The binder in this run covers a largely hydrophobic surface on an HTH (helix-turn-helix) domain-containing protein from Fulvivirga. Several helices border the patch, and a stretch of strand and loop rich in phenylalanine runs through it.

The target sequence is: MTNDEKRNLYLRLDRMIRMKYKGGASALANRLGVSRSTFFRCIEEMKSMGAPIYYNELSQRYCYEEEGSFAFGFIRDITLERRD

The starting binder, a nanobody of 119 residues, is: QVQLVESGGGLVQAGGSLRLSCAASGITLSDYNVGWYRQAPGKERELVAGINGKVPLTYYADSVKGRFTISRDNAKNTVYLQMNSLKPEDTAVYYCAAISTGPNYELYWGQGTQVTVSS

Predicted structure:
């Protein structure tokens, strides 16, 4: 998978999380067009770049523990609120 | 003490190019994710481009994709933004930010550099 393909995959998964897309690993992997193993690798890579991803058993969706988004790593929403 | 210093801004005609630099002291930029943000008068600050500190991952806002290129020179502890095919709507103050990850969240901003693109 190229760096551009990985970037696209991260951004798509980030959007699904922020839009509160319901579903477990199989559902999201199918939506992304990747294998379950590729999906879990994507999750681990995003976590290593600071994304606080977890699966919420009650709401049955992937969530961020802190408000933010993923672009070139995880960016907390408070970063965008900084005014100088 | 940590300091980020932007440079390379100025006045340029539409279609022209500028290269911004973000030089750091007090930290090693390769340990941080670095983003370029811009803020035009009356608008909110927006992310323009970013580069991950650990992996070859970059980000570009749709409005600059294909025209701007972010790069890193670890030997100079500096991140660059090459801005080509500039448009009047690119006029803004450009800021670099260094963002750590993990439990010890760190955020450093530069003072900004003005970019003005005349029609």
């Amino acid at each position: 998978m190229t760096n551009d393909e990985k970037r696209n995959l991260y951004l798509r998964l980030d959007r699904m999380i922020r839009m509160k897309y319901k579903g477990g690993a199989s559902a999201l992997a199918n939506r992304l067009g990747v294998s379950r193993s590729t999906f879990f690798r994507c999750i681990e890579e995003m976590k290593s770049m600071g994304a606080p991803i977890y699966y919420n058993e009650l709401s049955q969706r992937y969530c961020y523990e802190e408000e933010g988004s993923f672009a070139f790593g995880f960016i907390r929403d408070i970063t965008l609120e900084r005014r100088d | 003490q940590v300091q980020l210093v932007e440079s390379g801004g100025g006045l340029v005609q539409a279609g022209g190019s500028l290269r911004l630099s973000c030089a750091a002291s007090g930290i090693t930029l390769s340990d941080y994710n670095v983003g370029w943000y811009r803020q035009a008068p009356g608008k909110e600050r927006e992310l323009v481009a970013g580069i991950n500190g650990k992996v070859p991952l970059t980000y570009y806002a749709d409005s600059v994709k294909g025209r701007f290129t972010i790069s890193r020179d670890n030997a100079k502890n500096t991140v660059y933004l090459q801005m080509n095919s500039l448009k009047p709507e690119d006029t803004a103050v450009y800021y670099c930010a260094a963002i750590s990850t993990g439990p010890n969240y760190e955020l450093y901003w530069g003072q900004g550099t003005q970019v003005t693109v005349s029609s």

Numbering is sequential along each chain, with no antibody scheme. All structures and shifts in binding described here come from a computer's assessment of predicted complexes, and none is measured.

At the start, the binder's CDR2 loop lies against the target's first helix and the segment from F70 to F72. Binder residues from CDR1 and the framework also meet target F72, while CDR3 and nearby framework residues cover target R76, T79 and L80. Each step alters the binder and is compared with the best design so far.

The first step combines L57Q in CDR2 with Y105L in CDR3, and predicted binding is sharply reduced. Binder L57 rests among target R7, Y10, M49, F70 and F72, and Y105 lies against target R76 while hydrogen bonding to T79. Glutamine brings a polar amide into greasy surroundings, and leucine has no hydroxyl to offer. Either could be responsible. The variant has no reliable pose, so its new contacts are unknown.

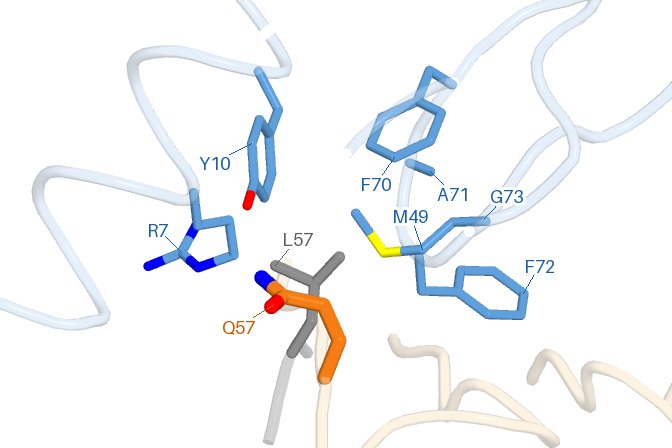
L57Q beside target Y10, M49, F70 and F72, with the old side chain in gray, the new one in orange and target residues in blue. Each close-up shows one of several predicted models, with close polar atoms joined by dashes; the text goes by what most predictions agree on, which may be fewer bonds.

Next comes P56A in CDR2, which is predicted to impair binding. The proline only grazes target N3, and the alanine variant cannot be placed with confidence. Proline restricts the backbone, so its value may lie in shaping the loop next to L57.

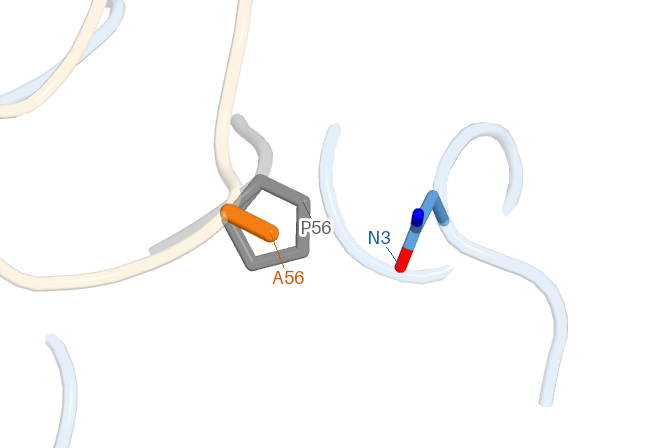
P56A next to target N3.

With L57R, computed binding goes down steeply. This change stands alone, so the loss belongs to position 57. No dependable pose emerges, but a likely explanation is that a long, positive side chain fits poorly among the target's aromatic rings and methionine, with target R7 carrying the same charge nearby.

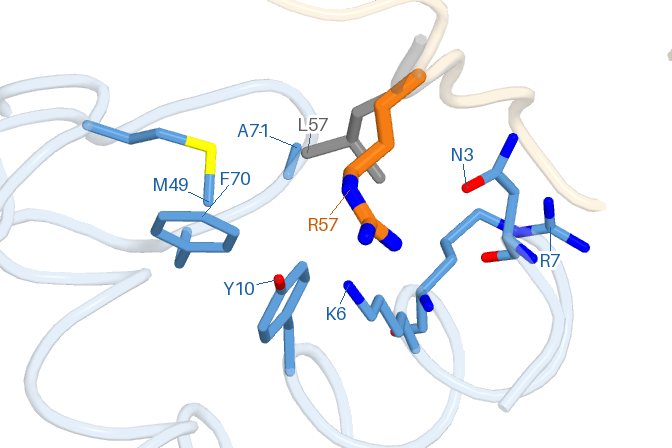
L57R laid onto the earlier design's pose, near target R7, Y10, M49 and F70.

Y59S, also in CDR2, leaves predicted binding reduced. The tyrosine covers target L11, A71 and F72. Serine is probably too short to replace that packing or to make a useful contact of its own, though its pose is too uncertain to check.

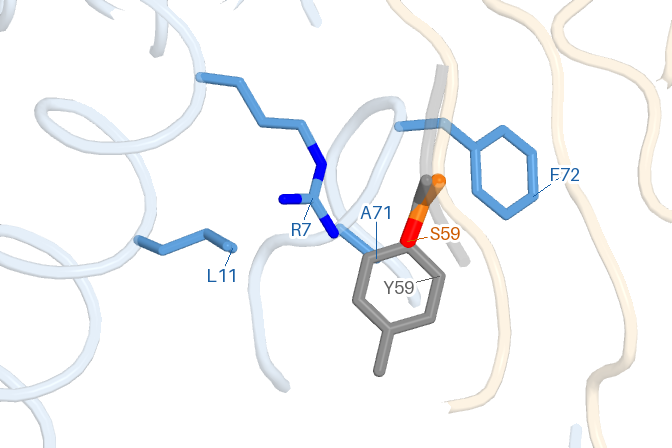
Y59S with target R7, L11, A71 and F72.

P56L is predicted to impair binding severely. Leucine offers more hydrophobic surface than the proline that brushes target N3, yet the complex is no longer well defined. So light a contact does not explain so large a loss.

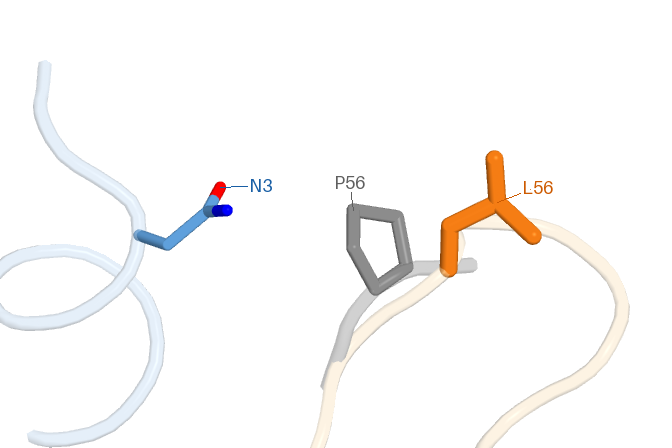
P56L beside target N3.

After P56N, computed binding again goes far down. An amide could in principle pair with target N3, but no trustworthy pose supports that. Small, greasy and polar replacements have now all fallen short here, which suggests that the proline suits the loop in its present form.

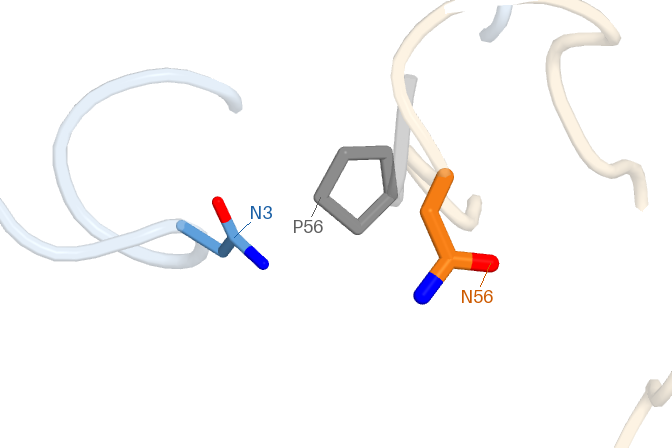
P56N near target N3.

The next step is G50D in CDR2, and predicted binding is greatly reduced. The binder's glycine sits just at the edge of target F72. Aspartate would put both bulk and a negative charge beside that ring, which may be why the variant finds no settled position.

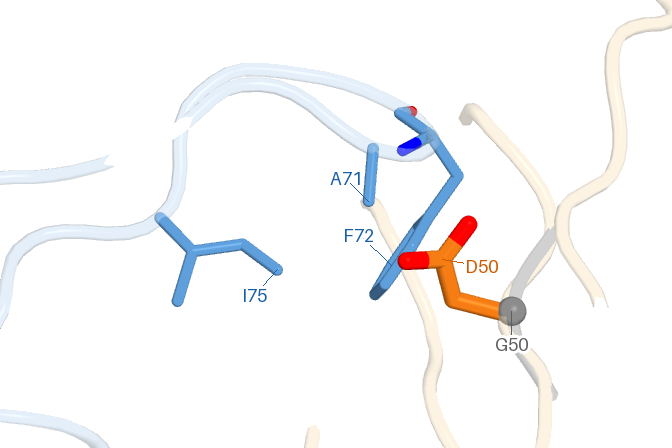
G50D laid onto the earlier design's pose, with target A71, F72 and I75.

Y59N and Y105L together are predicted to impair binding heavily. The pair removes the tyrosine over target L11, A71 and F72 as well as the one that hydrogen bonds to target T79. With both ends of the interface altered and no reliable pose, neither change can be judged separately.

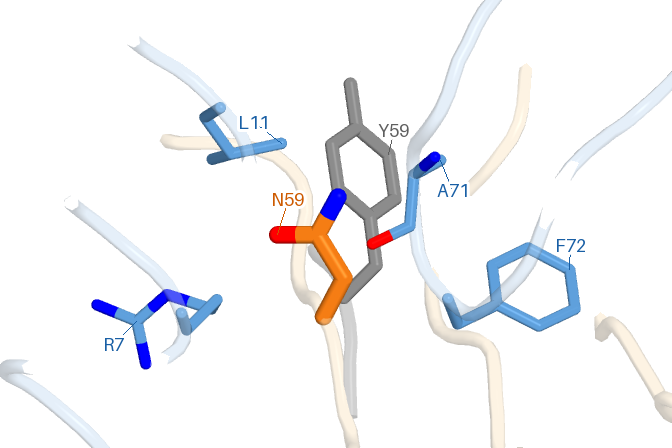
Y59N among target R7, L11, A71 and F72.

G50A sends computed binding down by a wide margin. Alanine adds only a methyl group near target F72, yet the pose becomes uncertain. Charge therefore cannot be the whole problem at binder position 50. More likely, the glycine leaves room that the target's ring needs.

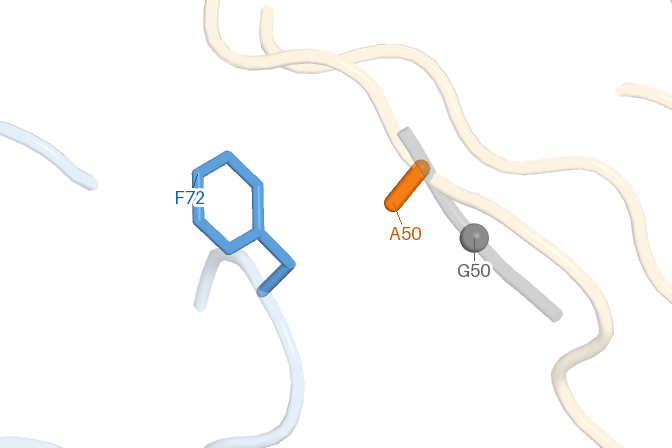
G50A next to target F72.

With I51F, L57W and T58I, all in CDR2, predicted binding is much reduced. Binder I51 and T58 make only glancing contact with target F72 and R7, respectively, while L57 is closely surrounded. The larger hydrophobic side chains may crowd the site or distort the loop, but without a credible pose the cause stays open.

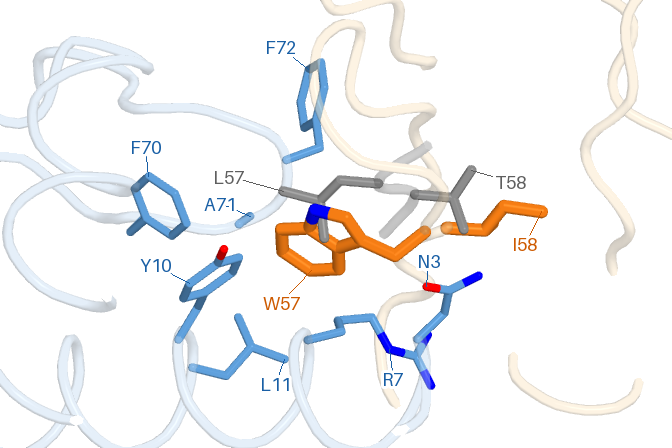
L57W and T58I near target R7, Y10, F70 and F72.

N33K in CDR1, paired with Y59L, is predicted to impair binding strongly. Both original residues lean on target F72. Lysine would bring a charge toward the ring, and leucine lacks tyrosine's flat face and hydrogen bonding ability. The new contacts cannot be resolved, and either change could contribute.

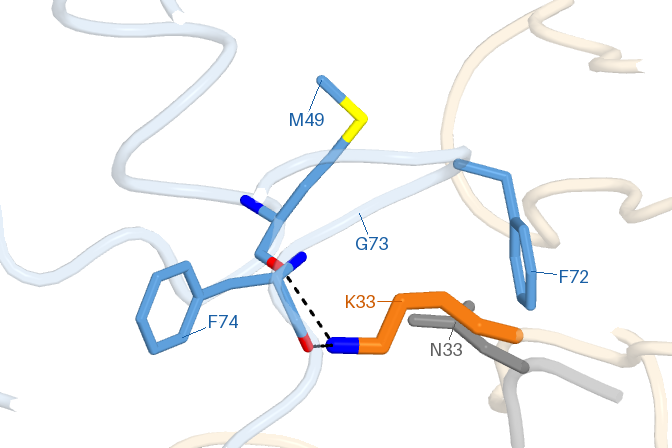
N33K with target M49, F72, G73 and F74.

For N52M, L57N and Y105F, computed binding goes down sharply. Binder N52 hydrogen bonds to the backbone of target F72, a role methionine is poorly equipped for. Asparagine makes position 57 polar, and phenylalanine lacks the hydroxyl of Y105. These are all plausible costs, but the variant has no firm pose. The starting sequence remains the best design so far.

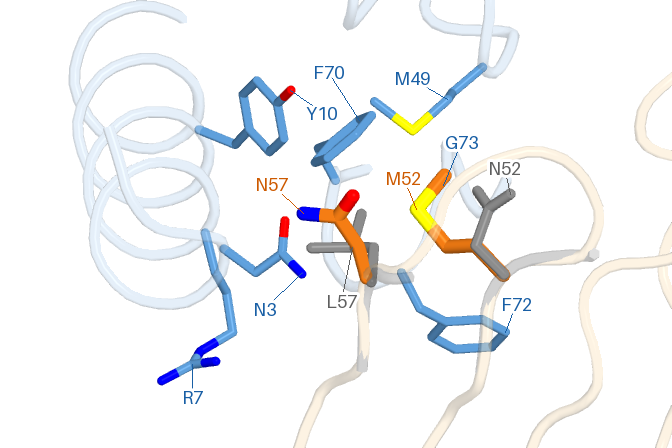
L57N and N52M laid onto the earlier design's pose, near target Y10, M49, F70 and F72.

T101N in CDR3 is predicted to improve binding. The threonine only skims target M49 and G50, whereas asparagine forms a hydrogen bond to the backbone of target F74. Its amide reaches slightly farther than threonine's hydroxyl, which probably makes that bond possible. The change is carried forward.

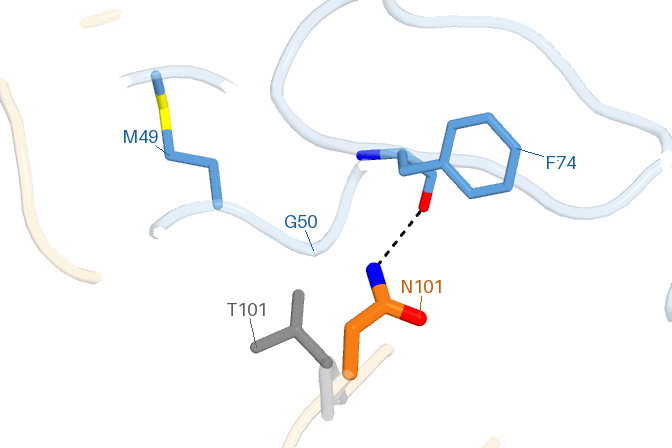
T101N with target M49, G50 and F74.

On that background, N33G makes computed binding go up. The asparagine presses against target F72, and the glycine hardly reaches it. Losing contact does not by itself explain a gain. Perhaps removing a polar group from beside the ring lets it settle more comfortably. The best design so far now holds T101N and N33G.

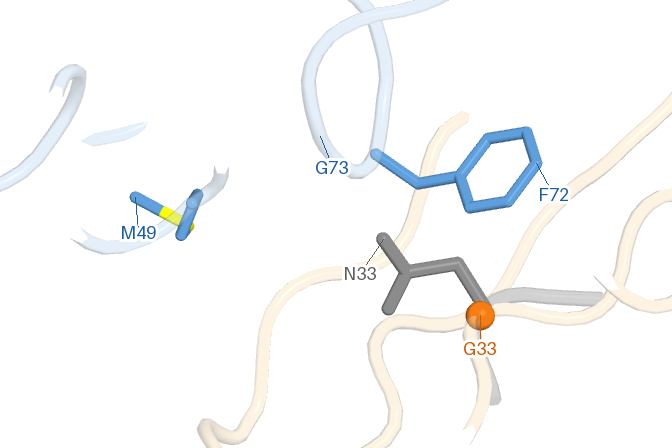
N33G near target M49, F72 and G73.

G50F, N52H and Y105W follow, and predicted binding is drastically reduced. Phenylalanine takes up the space beside target F72, histidine replaces the amide bonded to its backbone, and tryptophan removes the hydroxyl near target T79. The pose is unreliable. The earlier results at binder position 50 make G50F a suspect, although this step cannot isolate it, and all three changes are dropped.

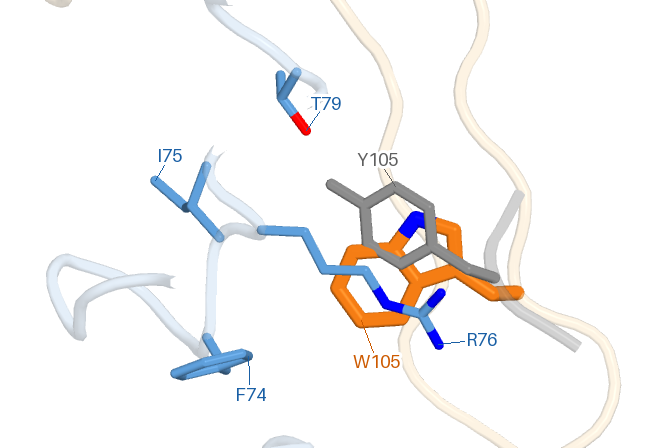
Y105W laid onto the earlier design's pose, with target F74, I75, R76 and T79.

With G53S and V55F in CDR2 and L107Y in CDR3, predicted binding is improved. Valine at 55 scarcely reaches target M49, but phenylalanine lies against both M49 and E45, a sensible use of an aromatic ring beside a methionine. Y107 keeps the leucine's contact with target T79, and position 53 has no lasting contact before or after.

Elsewhere, binder I99 now meets target I75 and T79, and Y105 gains a hydrogen bond to the backbone of target R76. The added packing may explain the gain, but no single change can claim it. All three are kept.

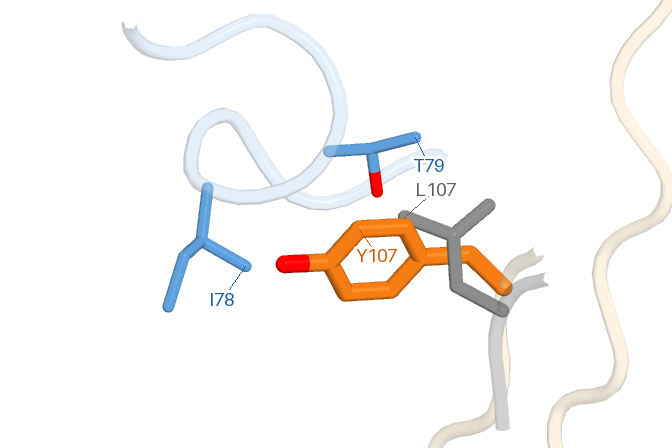
L107Y beside target I78 and T79.

P56W together with Y59N is predicted to improve binding. By now the proline rests on target N3, and the tryptophan touches it only faintly. Y59 covers target L11 and A71, while N59 instead lies against target R7 and hydrogen bonds to the backbone of A71. Binder K54 gains contact with target S48 and M49, and framework Y37 with F72. In exchange, I99 leaves target T79, and N101 loses its packing on target G50 and its bond to F74.

These scattered shifts suggest that the binder sits a little differently. Y59N was part of an earlier predicted loss, and other replacements of P56 fared badly, so the effects at both positions may depend on the surrounding sequence. Both changes are kept.

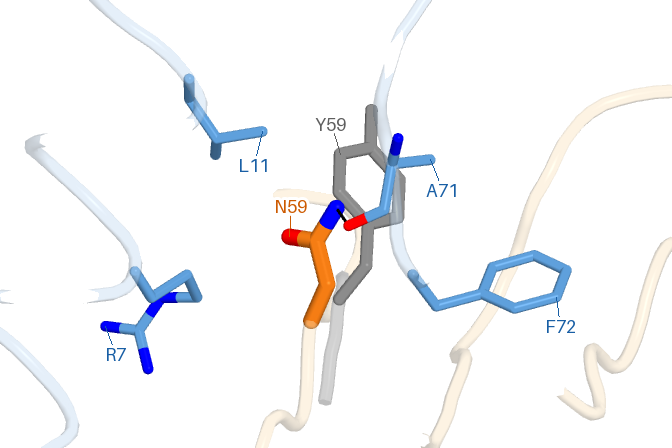
Y59N with target R7, L11, A71 and F72.

This design is the best overall, carrying N33G, G53S, V55F, P56W, Y59N, T101N and L107Y. Its modelled interface is well defined, and its predicted binding is greatly improved over the start.

Its sequence is: QVQLVESGGGLVQAGGSLRLSCAASGITLSDYGVGWYRQAPGKERELVAGINSKFWLTNYADSVKGRFTISRDNAKNTVYLQMNSLKPEDTAVYYCAAISNGPNYEYYWGQGTQVTVSS

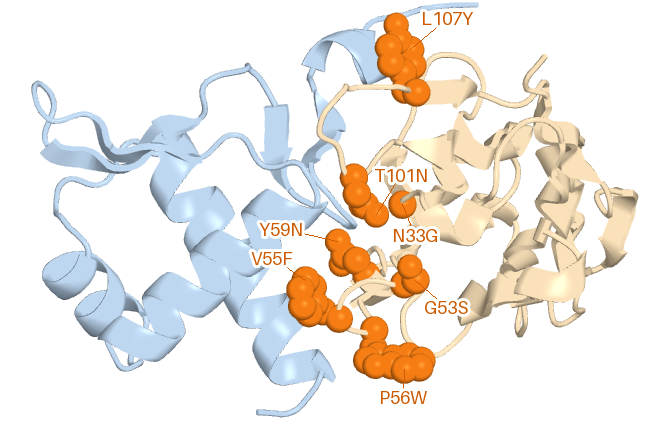
The whole final complex, with the target in pale blue, the binder in pale orange and side chains that differ from the start as orange spheres.

The predictions favor a binder built around target F72 and M49. Binder Y37, L47, L57 and I99 supply hydrophobic packing around F72, and glycines at 33 and 50 appear to give it room. Leucine at 57 also spans target R7, Y10 and F70, while phenylalanine at 55 and lysine at 54 lie against the helix bearing M49.

They also favor neutral polar groups that can reach the target's backbone: binder N52 to F72, N59 to A71 and Y105 to R76. Binder N101 ends up against target M49, with its own backbone bonded to that of target G50. At the far end, the aromatic residues Y105, Y107 and W109 gather on target T79, with Y105 and W109 hydrogen bonding to it and W109 also covering L80.

The predictions argue against adding a side chain at binder position 50, a positive charge at 57 or serine at 59, and against replacing P56 alone with alanine, leucine or asparagine. Keeping N52 and Y105 is prudent, though they were only ever changed alongside other residues.